# Refining an antibody against DNA polymerase III subunit delta

A tryptophan on a helix, with a lysine one turn along, marks the site this antibody Fv is modelled against. The target is DNA polymerase III subunit delta from Lewinellaceae, possibly just one domain of it.

Target sequence: MLPFNLIGQPERSDALARLSPARDLPLLVVYYGELSRRAFLQRILAAAGYRDPGTELHLLEWPLDQPLDLAGLVRELAVTKVILFGYDPGRLGLHFEVANYFPLQLGGVRYLLADSLEFIEQTKEAGDSRAAGALWNAVKQGFTRKQ

Starting antibody: VH: EVQLVQSGAEVKKPGASVKVSCKASGYTFIGAEIYWVRQAPGQGLEWIGEIVPLIEFENFNEKFKSRATLTVDTSTSTAYLELSSLRSEDTAVYYCAREDEDDYWGQGTLVTVSS VL: DIQMTQSPSSLSASVGDRVTITCKASQNRVFNEAWFQQKPGKAPKGLIRSIDDLDSGVPSRFSGSGSGTDFTLTISSLQPEDFATYYCQQQVGSEGTFGQGTKVEIK

Structure prediction before any mutation:
Amino acid sequence: MLPFNLIGQPERSDALARLSPARDLPLLVVYYGELSRRAFLQRILAAAGYRDPGTELHLLEWPLDQPLDLAGLVRELAVTKVILFGYDPGRLGLHFEVANYFPLQLGGVRYLLADSLEFIEQTKEAGDSRAAGALWNAVKQGFTRKQ
Amino acid sequence: EVQLVQSGAEVKKPGASVKVSCKASGYTFIGAEIYWVRQAPGQGLEWIGEIVPLIEFENFNEKFKSRATLTVDTSTSTAYLELSSLRSEDTAVYYCAREDEDDYWGQGTLVTVSS
Amino acid sequence: DIQMTQSPSSLSASVGDRVTITCKASQNRVFNEAWFQQKPGKAPKGLIRSIDDLDSGVPSRFSGSGSGTDFTLTISSLQPEDFATYYCQQQVGSEGTFGQGTKVEIK
């Protein structure tokens, strides 16, 4: 017999289990793929002032097509900033229309939607820096460690 | 004191190249971002491009993309702008700048292109 | 690409006057806009970033505002040291476009 509470929150419980128990970190980054293979993500975070991302922010590896109660997760973690790489906002329970790289302040939390890391990395390596540039410019606008 | 110190004035002929240096002094790390702006005599500011060496990123105003090269030597804290195929219209004061908590600008480098 | 058009191109005002300089973006995509001051023979100096955030050490008589395509710099009580040219800048996407400048002369 499944517990009543488990049935109601399976995706959020799975996400929390992947994360540090810390509740004083300012930033949640949600991305797909192994972090060790995401050199560009690591470099962006370092340029933003997060010298040790594993201890200074929440890094969540999450499937692009798996639902998540993101609002609930954000409240539980007490983060004030969220960056999402390649997600459909509707699958994360977000019901707003905003373009990628246009930061949104909602409920005391600043959100940034971006292309997938794979897309950003592949286009940058092919000589098209528009997505990487848009990402960096948006990160400077309220997602650095000092902000 | 944090300063950006640029190389001295240059006089060039049309068709030549110029390389302007921008050295950070003090304790400011320049590996995050440096951008370049020029100002022709009596004119406004024109953004040339930016470099963020830590993320291996360079970006240019389309006007300059085919002729400009931005580099940074992090071991000497020095940024460089190289502009090739110079024309008389490239006569300007060239500035390097860095954006951090505070805004820092070099003193400017006059490049004169004349035959 | 986003163009930034400043107005007026120049103005004259007396000490104590309220001065307003405007900057209009060619597209409604500007969420990061800055203001710079430049005195003759000197490099530009940052005044305001992120539309309305004063840079360190900038007097409180300077303020910025704006939304959509329209942005303003206001000097609430002009001082003799405010004689300068002022530039707006946007930094959205892959460019950092400046306005053409506004020269402020004090009578």
């Amino acid at each position: 017999m499944l517990p009543f509470n488990l049935i109601g929150q399976p995706e959020r419980s799975d996400a929390l289990a992947r994360l540090s128990p810390a509740r004083d970190l300012p930033l949640l980054v949600v991305y797909y793929g192994e972090l060790s293979r995401r050199a560009f993500l690591q470099r962006i975070l370092a340029a933003a002032g997060y010298r040790d991302p594993g201890t200074e922010l929440h890094l969540l590896e999450w499937p692009l097509d798996q639902p998540l109660d993101l609002a609930g997760l954000v409240r539980e973690l007490a983060v004030t900033k969220v960056i999402l790489f390649g997600y459909d906002p509707g699958r994360l329970g977000l019901h707003f229309e905003v373009a990628n790289y246009f930061p949104l302040q909602l409920g005391g939390v600043r959100y940034l939607l971006a292309d997938s890391l794979e897309f950003i990395e592949q286009t940058k390596e092919a000589g098209d820096s528009r997505a990487a540039g848009a990402l960096w410019n948006a990160v400077k606008q309220g997602f650095t460690r000092k902000q | 004191e944090v300063q950006l110190v640029q190389s001295g004035a240059e006089v060039k002929k049309p068709g030549a190249s110029v390389k302007v240096s921008c050295k950070a002094s003090g304790y400011t790390f320049i590996g995050a971002e440096i951008y370049w702006v020029r100002q022709a005599p009596g004119q406004g500011l024109e953004w040339i491009g930016e470099i963020v060496p830590l993320i291996e990123f360079e970006n240019f105003n389309e006007k300059f993309k085919s002729r400009a090269t931005l580099t940074v030597d992090t071991s000497t804290s020095t940024a460089y702008l190289e502009l090739s195929s110079l024309r008389s219209e490239d006569t300007a004061v060239y500035y390097c700048a860095r954006e951090d908590e505070d805004d820092y600008w070099g003193q400017g480098t006059l490049v004169t292109v004349s035959s | 690409d986003i163009q930034m058009t400043q107005s007026p191109s120049s103005l004259s005002a007396s000490v104590g006057d309220r001065v307003t300089i405007t900057c209009k973006a060619s597209q409604n995509r500007v969420f990061n806009e800055a203001w710079f001051q430049q005195k003759p023979g000197k490099a530009p100096k940052g005044l305001i970033r992120s539309i309305d955030d004063l840079d360190s050490g900038v007097p409180s008589r300077f303020s910025g505002s704006g939304s959509g395509t329209d942005f303003t710099l206001t000097i609430s009580s002009l001082q003799p040291e405010d004689f300068a040219t002022y530039y707006c800048q946007q930094q959205v996407g892959s460019e950092g476009t400046f306005g053409q400048g506004t020269k402020v002369e004090i009578k």

All structures and outcomes here come from computation, and no affinity has been measured. Residues are numbered sequentially along each chain, without an antibody numbering scheme. Antibody residues are called heavy or light, and each variant is compared with the parent sequence, the best design up to that point.

## 1. Heavy Glu33→Asn + Glu50→Leu + Glu101→Ile

This variant is predicted to bind far more weakly, and it has no reliable pose. In the parent, heavy Glu33 hydrogen-bonds to target Trp136 and forms a salt bridge with Lys140. Heavy Glu101 pairs with target Lys146, while heavy Glu50 grazes target Asn137 and Lys140. Removing three negative charges near these lysines probably costs electrostatic attraction, though the changes cannot be judged separately.

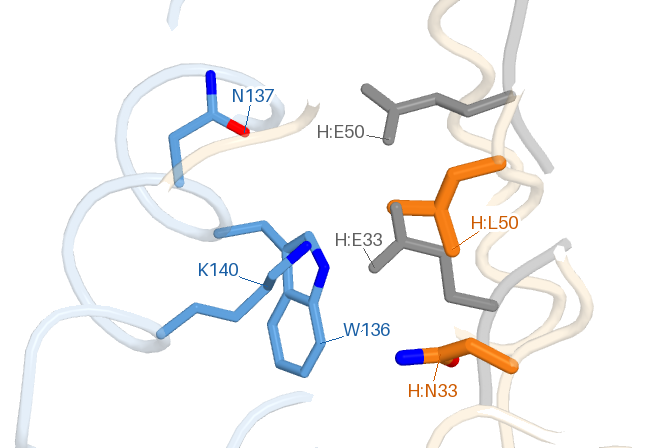
Heavy Glu33→Asn and Glu50→Leu are shown by target Trp136, Asn137 and Lys140, with old side chains gray, new ones orange and the target's residues blue. These views use one predicted model apiece and draw its polar contacts as dashes; some don't hold up in repeat predictions, and the text doesn't count them.

## 2. Heavy Ile55→Thr

The modelled interface deteriorates sharply, leaving the antibody without a dependable placement. Heavy Ile55, in CDR-H2, lies against target Arg43, Ile44 and Trp136, and its backbone hydrogen-bonds to Lys124. Threonine is smaller and more polar, so it likely covers this largely nonpolar surface poorly.

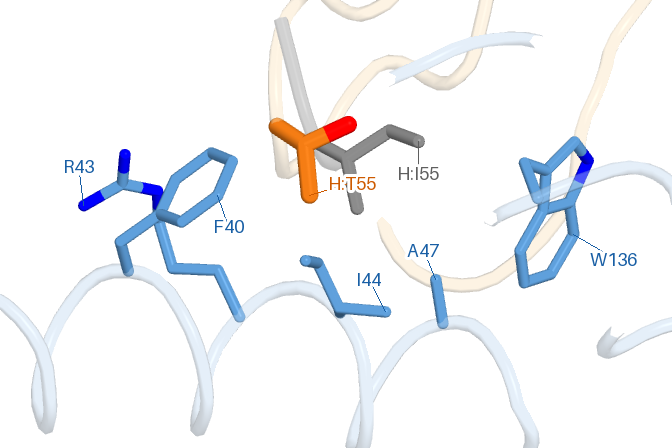
Heavy Ile55→Thr is shown with target Phe40, Arg43, Ile44, Ala47 and Trp136.

## 3. Heavy Ile55→Trp

The variant is expected to be a much stronger binder and becomes the parent sequence. Tryptophan keeps the contacts with target Arg43, Ile44 and Trp136, reaches Phe40 and Ala132, and rests against Lys124 in place of the backbone hydrogen bond. Its broad indole ring appears to fill a pocket between helices that isoleucine only partly occupies.

Elsewhere, heavy Asn59 gains a hydrogen bond to target Ser129 and light Ser94 meets target Gly133, while heavy Glu101 stops packing against target Lys146.

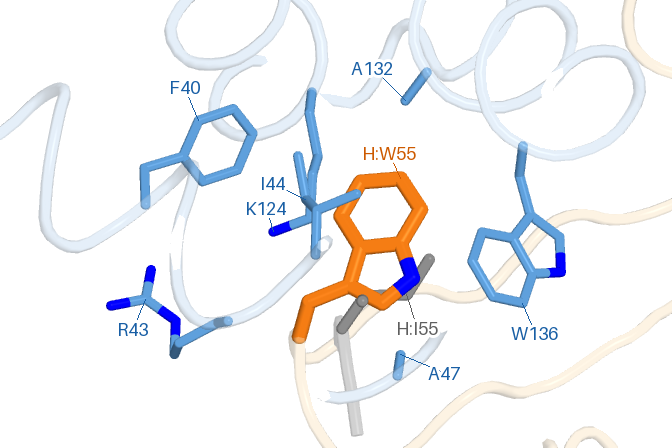
Heavy Ile55→Trp is shown among target Phe40, Arg43, Ile44, Ala47, Lys124, Ala132 and Trp136.

## 4. Heavy Leu54→Ala + light Ser94→Lys

Together these changes are predicted to impair binding. Heavy Leu54 covers target Ala46 and Ala47, whereas alanine reaches only Ala47. Light Ser94 sits against target Arg130 and Gly133, but lysine finds no lasting contact, perhaps because the arginine repels it. The hydrogen bond from heavy Asn59 to target Ser129 also goes, although heavy Glu101 gains a salt bridge to target Lys146. Either change could be responsible.

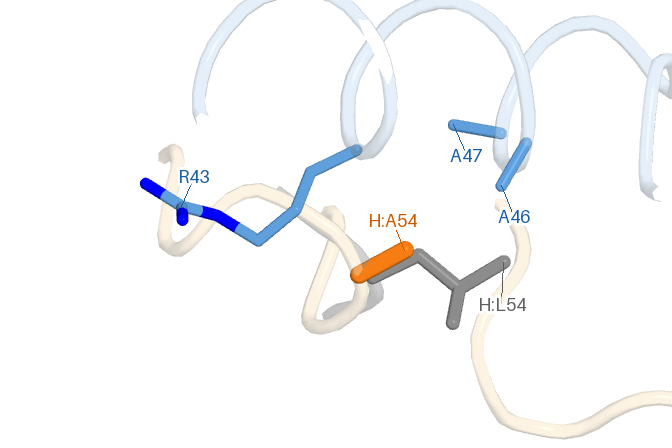
Heavy Leu54→Ala is shown beside target Arg43, Ala46 and Ala47.

## 5. Light Phe31→Tyr + Gly96→Trp

The modelled interface improves, and both changes are carried forward. Light Tyr31, in CDR-L1, does what phenylalanine did, lying against target Phe102 and hydrogen-bonding to Gln141 through its backbone. In CDR-L3, light Trp96 forms a hydrogen bond to target Asn137 where glycine had no steady contact. Heavy Asn59 also settles against target Ser129. The new bond is a plausible source of the gain, but neither change is tested alone.

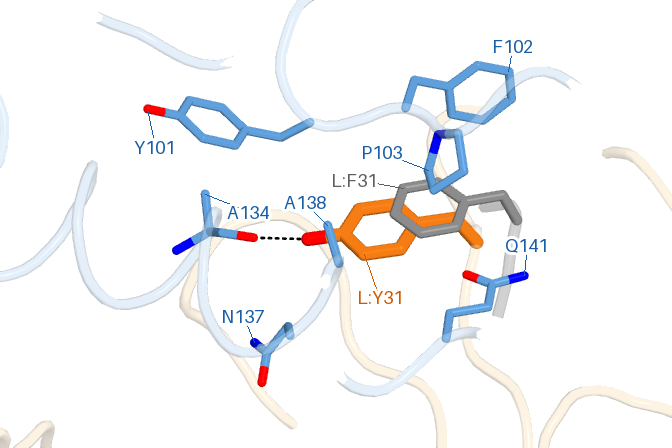
Light Phe31→Tyr is shown with target Tyr101, Phe102, Pro103, Ala134, Asn137, Ala138 and Gln141.

## 6. Heavy Trp55→Tyr + light Ser94→Leu

Predicted binding is far weaker, and no convincing pose emerges. Tyrosine is aromatic, but it is narrower than tryptophan and may push a hydroxyl into the pocket by target Phe40 and Ile44. Leucine could also crowd target Arg130 and Gly133, where light Ser94 fits. Without a pose, both explanations remain tentative.

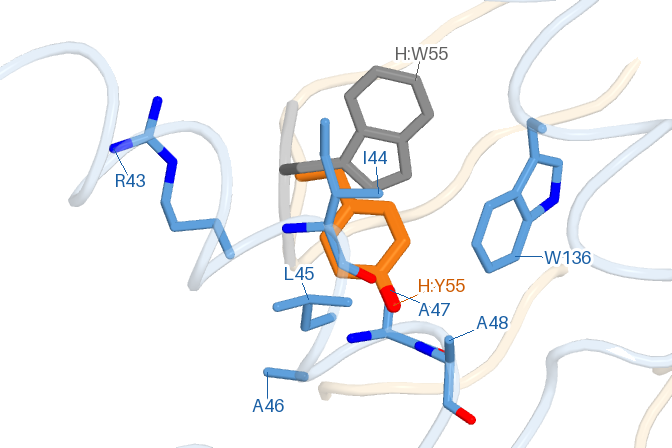
Heavy Trp55→Tyr, laid onto the parent's pose, is shown with target Arg43, Ile44, Leu45, Ala46, Ala47, Ala48 and Trp136.

## 7. Heavy Trp55→Ile

This reversion is expected to make a much weaker binder. Isoleucine holds on to target Arg43 and Ile44 but gives up Phe40, Lys124, Ala132 and Trp136. Heavy Phe57 loses target Trp136 and picks up Ser129. The salt bridge that heavy Glu50 makes to target Lys140 in this parent disappears, as does the bond from light Trp96 to target Asn137. Such widespread effects from one change suggest that the tryptophan helps seat both chains.

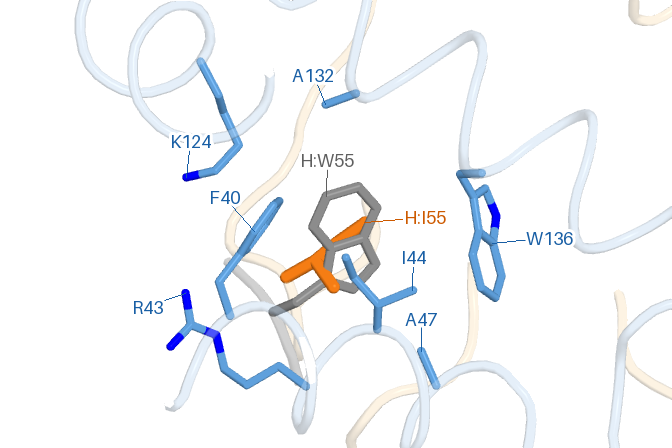
Heavy Trp55→Ile is shown among target Phe40, Arg43, Ile44, Ala47, Lys124, Ala132 and Trp136.

## 8. Heavy Phe57→Trp + light Tyr31→Ser

The pair is predicted to impair binding severely. Heavy Trp57 keeps phenylalanine's contacts with target Ala132, Gly133 and Trp136 and adds Lys124 and Ser129. Light Ser31 retains tyrosine's contacts with target Phe102 and Gln141 and makes a further hydrogen bond to Gln141.

These local contacts do not explain the result, but the losses elsewhere may. Heavy Asn59 and light Trp96 lose their hydrogen bonds to target Ser129 and Asn137, and light Ser94 leaves target Arg130. Extra contacts at a changed position can come at the expense of the surrounding fit.

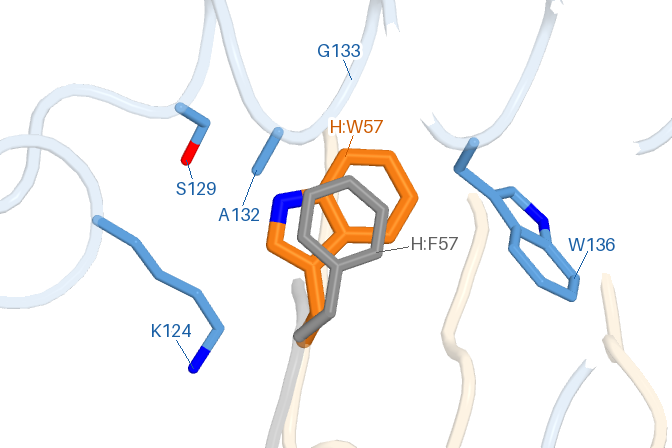
Heavy Phe57→Trp is shown against target Lys124, Ser129, Ala132, Gly133 and Trp136.

## 9. Heavy Gly31→Arg + Glu50→Asp + Phe57→Trp

Here the modelled interface deteriorates badly, with no trustworthy pose. Heavy Gly31 has no steady contact to lose, but arginine brings positive charge toward an already basic site. Aspartate may be too short to keep heavy Glu50's salt bridge to target Lys140. Heavy Trp57 may crowd the helix at target Ala132 and Gly133, although it too is never tested alone.

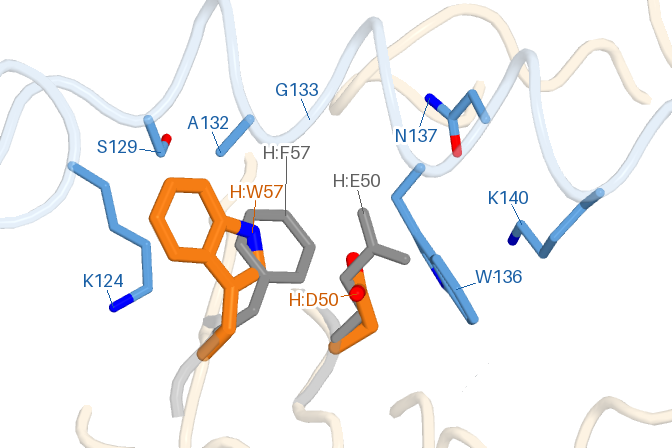
Heavy Phe57→Trp and Glu50→Asp, laid onto the parent's pose, are shown with target Lys124, Ser129, Ala132, Gly133, Trp136, Asn137 and Lys140.

## 10. Light Ser50→Phe + Ser94→Thr

The variant is predicted to bind more weakly. Light Ser50, in CDR-L2, only brushes target Lys140, whereas phenylalanine presses against Lys140 and Gln141. Light Thr94 keeps target Arg130 but loses Gly133. Heavy Asn59 stops packing against target Ser129, and light Trp96 loses its bond to target Asn137. Added bulk at either position may nudge the antibody off the helix.

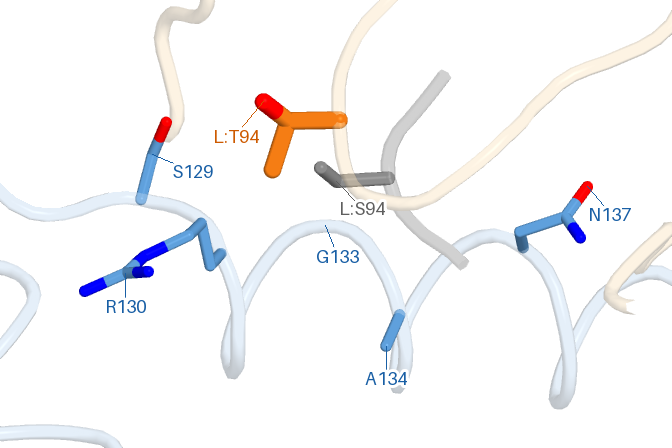
Light Ser94→Thr is shown near target Ser129, Arg130, Gly133, Ala134 and Asn137.

## 11. Heavy Trp55→Glu + Glu101→Gln + light Gly93→Met

A much weaker binder is expected, and its placement is unresolved. Glutamate replaces the pocket-filling ring with a charge that is costly to bury beside target Phe40 and Ile44, making it the likeliest cause. Heavy Glu101, in CDR-H3, has no steady contact in this parent. Methionine might also disturb the backbone hydrogen bond from light Gly93 to target Asn137.

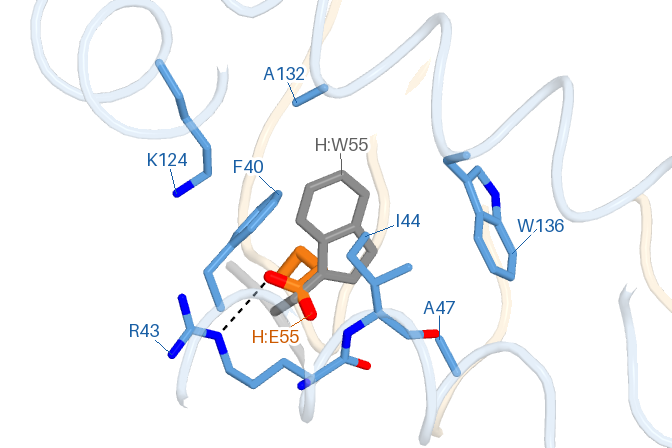
Heavy Trp55→Glu is shown among target Phe40, Arg43, Ile44, Ala47, Lys124, Ala132 and Trp136.

## 12. Heavy Gly31→Tyr + light Ser50→Gly + Gly93→Asp

This combination is predicted to bind more tightly and becomes the parent sequence. Heavy Tyr31, in CDR-H1, reaches target Ala46 and Arg51, which glycine left uncovered. Light Asp93 keeps the backbone bond to target Asn137 and adds a backbone-to-backbone bond with Ala134. Light Gly50 merely skims target Gln141.

Light Tyr31 and Asn32 now hydrogen-bond to the backbones of target Tyr101 and Asn137, respectively, and heavy Glu101 packs against target Lys146. The links from heavy Glu50 to target Lys140 and from light Trp96 to target Asn137 are lost. Wider coverage and new backbone bonds seem to outweigh these losses, but no single change can take the credit.

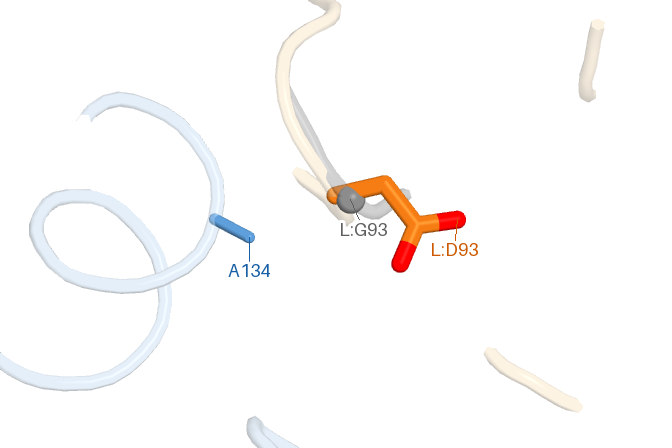
Light Gly93→Asp is shown next to target Ala134.

## 13. Heavy Trp55→Phe + Phe57→Ser + light Asp93→Glu

These changes are predicted to impair binding greatly, and the model cannot settle on a pose. Both heavy-chain rings rest on target Ala132 and Trp136 in the parent, so shrinking one and removing the other probably strips away much of the hydrophobic core. Light Glu93 keeps aspartate's charge, and its effect on the backbone bonds to target Ala134 and Asn137 is unknown.

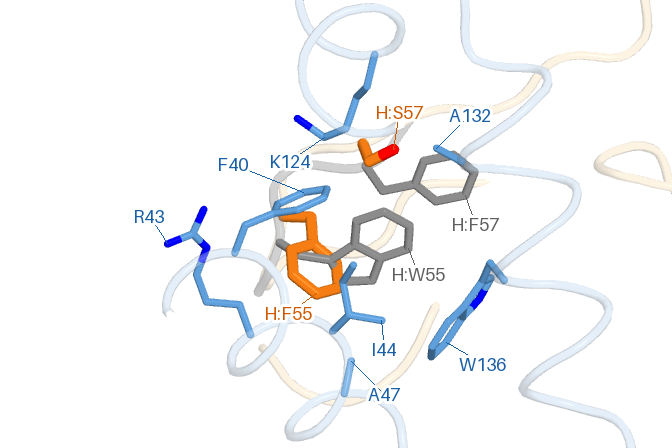
Heavy Trp55→Phe and Phe57→Ser, laid onto the parent's pose, are shown with target Phe40, Arg43, Ile44, Ala47, Lys124, Ala132 and Trp136.

## 14. Heavy Trp55→Leu + light Asp93→Gln

The variant is expected to be a far weaker binder. Heavy Leu55 touches target Arg43, Ile44, Ala47 and Trp136 but misses Phe40, Lys124 and Ala132. Light Gln93 keeps the bond to target Asn137 but only rests against Ala134, without the backbone bond.

Heavy Phe57 gains contact with target Lys124, and the heavy Glu58 backbone bonds to target Ser129. Meanwhile, heavy Lys65 loses its bond to the target Gly127 backbone, and light Tyr31 loses target Ala138 and its backbone bond to Gln141. An underfilled pocket would fit variant 7, though light Gln93 may contribute.

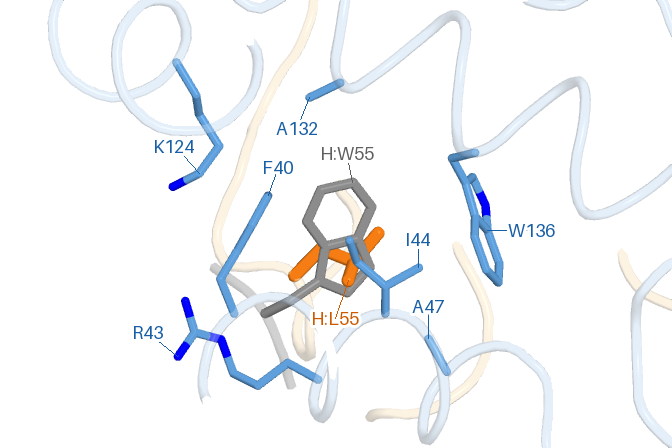
Heavy Trp55→Leu is shown among target Phe40, Arg43, Ile44, Ala47, Lys124, Ala132 and Trp136.

## What this target wants from a binder

The best design is variant 12, which has a confidently modelled interface and is predicted to bind far more tightly than the starting antibody. It carries heavy Gly31→Tyr + Ile55→Trp and light Phe31→Tyr + Ser50→Gly + Gly93→Asp + Gly96→Trp.

Final antibody: VH: EVQLVQSGAEVKKPGASVKVSCKASGYTFIYAEIYWVRQAPGQGLEWIGEIVPLWEFENFNEKFKSRATLTVDTSTSTAYLELSSLRSEDTAVYYCAREDEDDYWGQGTLVTVSS VL: DIQMTQSPSSLSASVGDRVTITCKASQNRVYNEAWFQQKPGKAPKGLIRGIDDLDSGVPSRFSGSGSGTDFTLTISSLQPEDFATYYCQQQVDSEWTFGQGTKVEIK

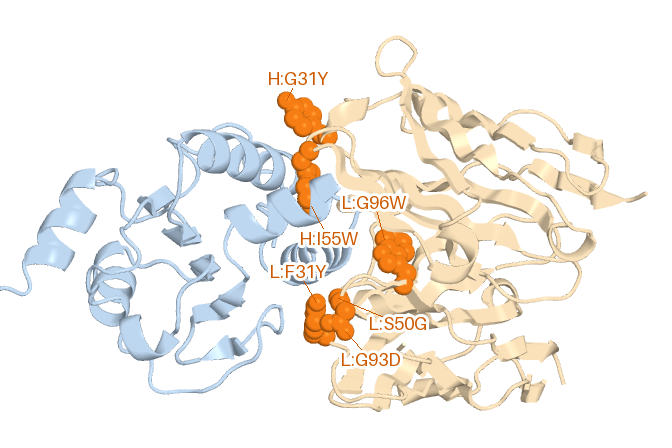
The final complex is shown with the target pale blue, the antibody pale orange and the side chains that differ from the start as orange spheres.

Above all, the predictions favor tryptophan at heavy 55, filling the pocket lined by target Phe40, Arg43, Ile44, Lys124, Ala132 and Trp136. Heavy Val52, Leu54 and Phe57 surround it with nonpolar contacts, and heavy Tyr31 extends the footprint to target Arg51.

The favored design answers the target's lysines with acids: heavy Glu33 and Glu99 pair with target Lys140, and heavy Glu101 with target Lys146. On the light chain, Tyr31 lies against the target's Tyr101–Pro103 loop, while Asn32, Gln91 and Asp93 hydrogen-bond along the helix from target Ala134 to Lys140.

The predictions argue most clearly against a smaller residue at heavy 55. On the less certain evidence of combined changes, they also disfavor removing the acids together, shrinking heavy Leu54, replacing heavy Phe57, and adding bulk at light 50 or 94.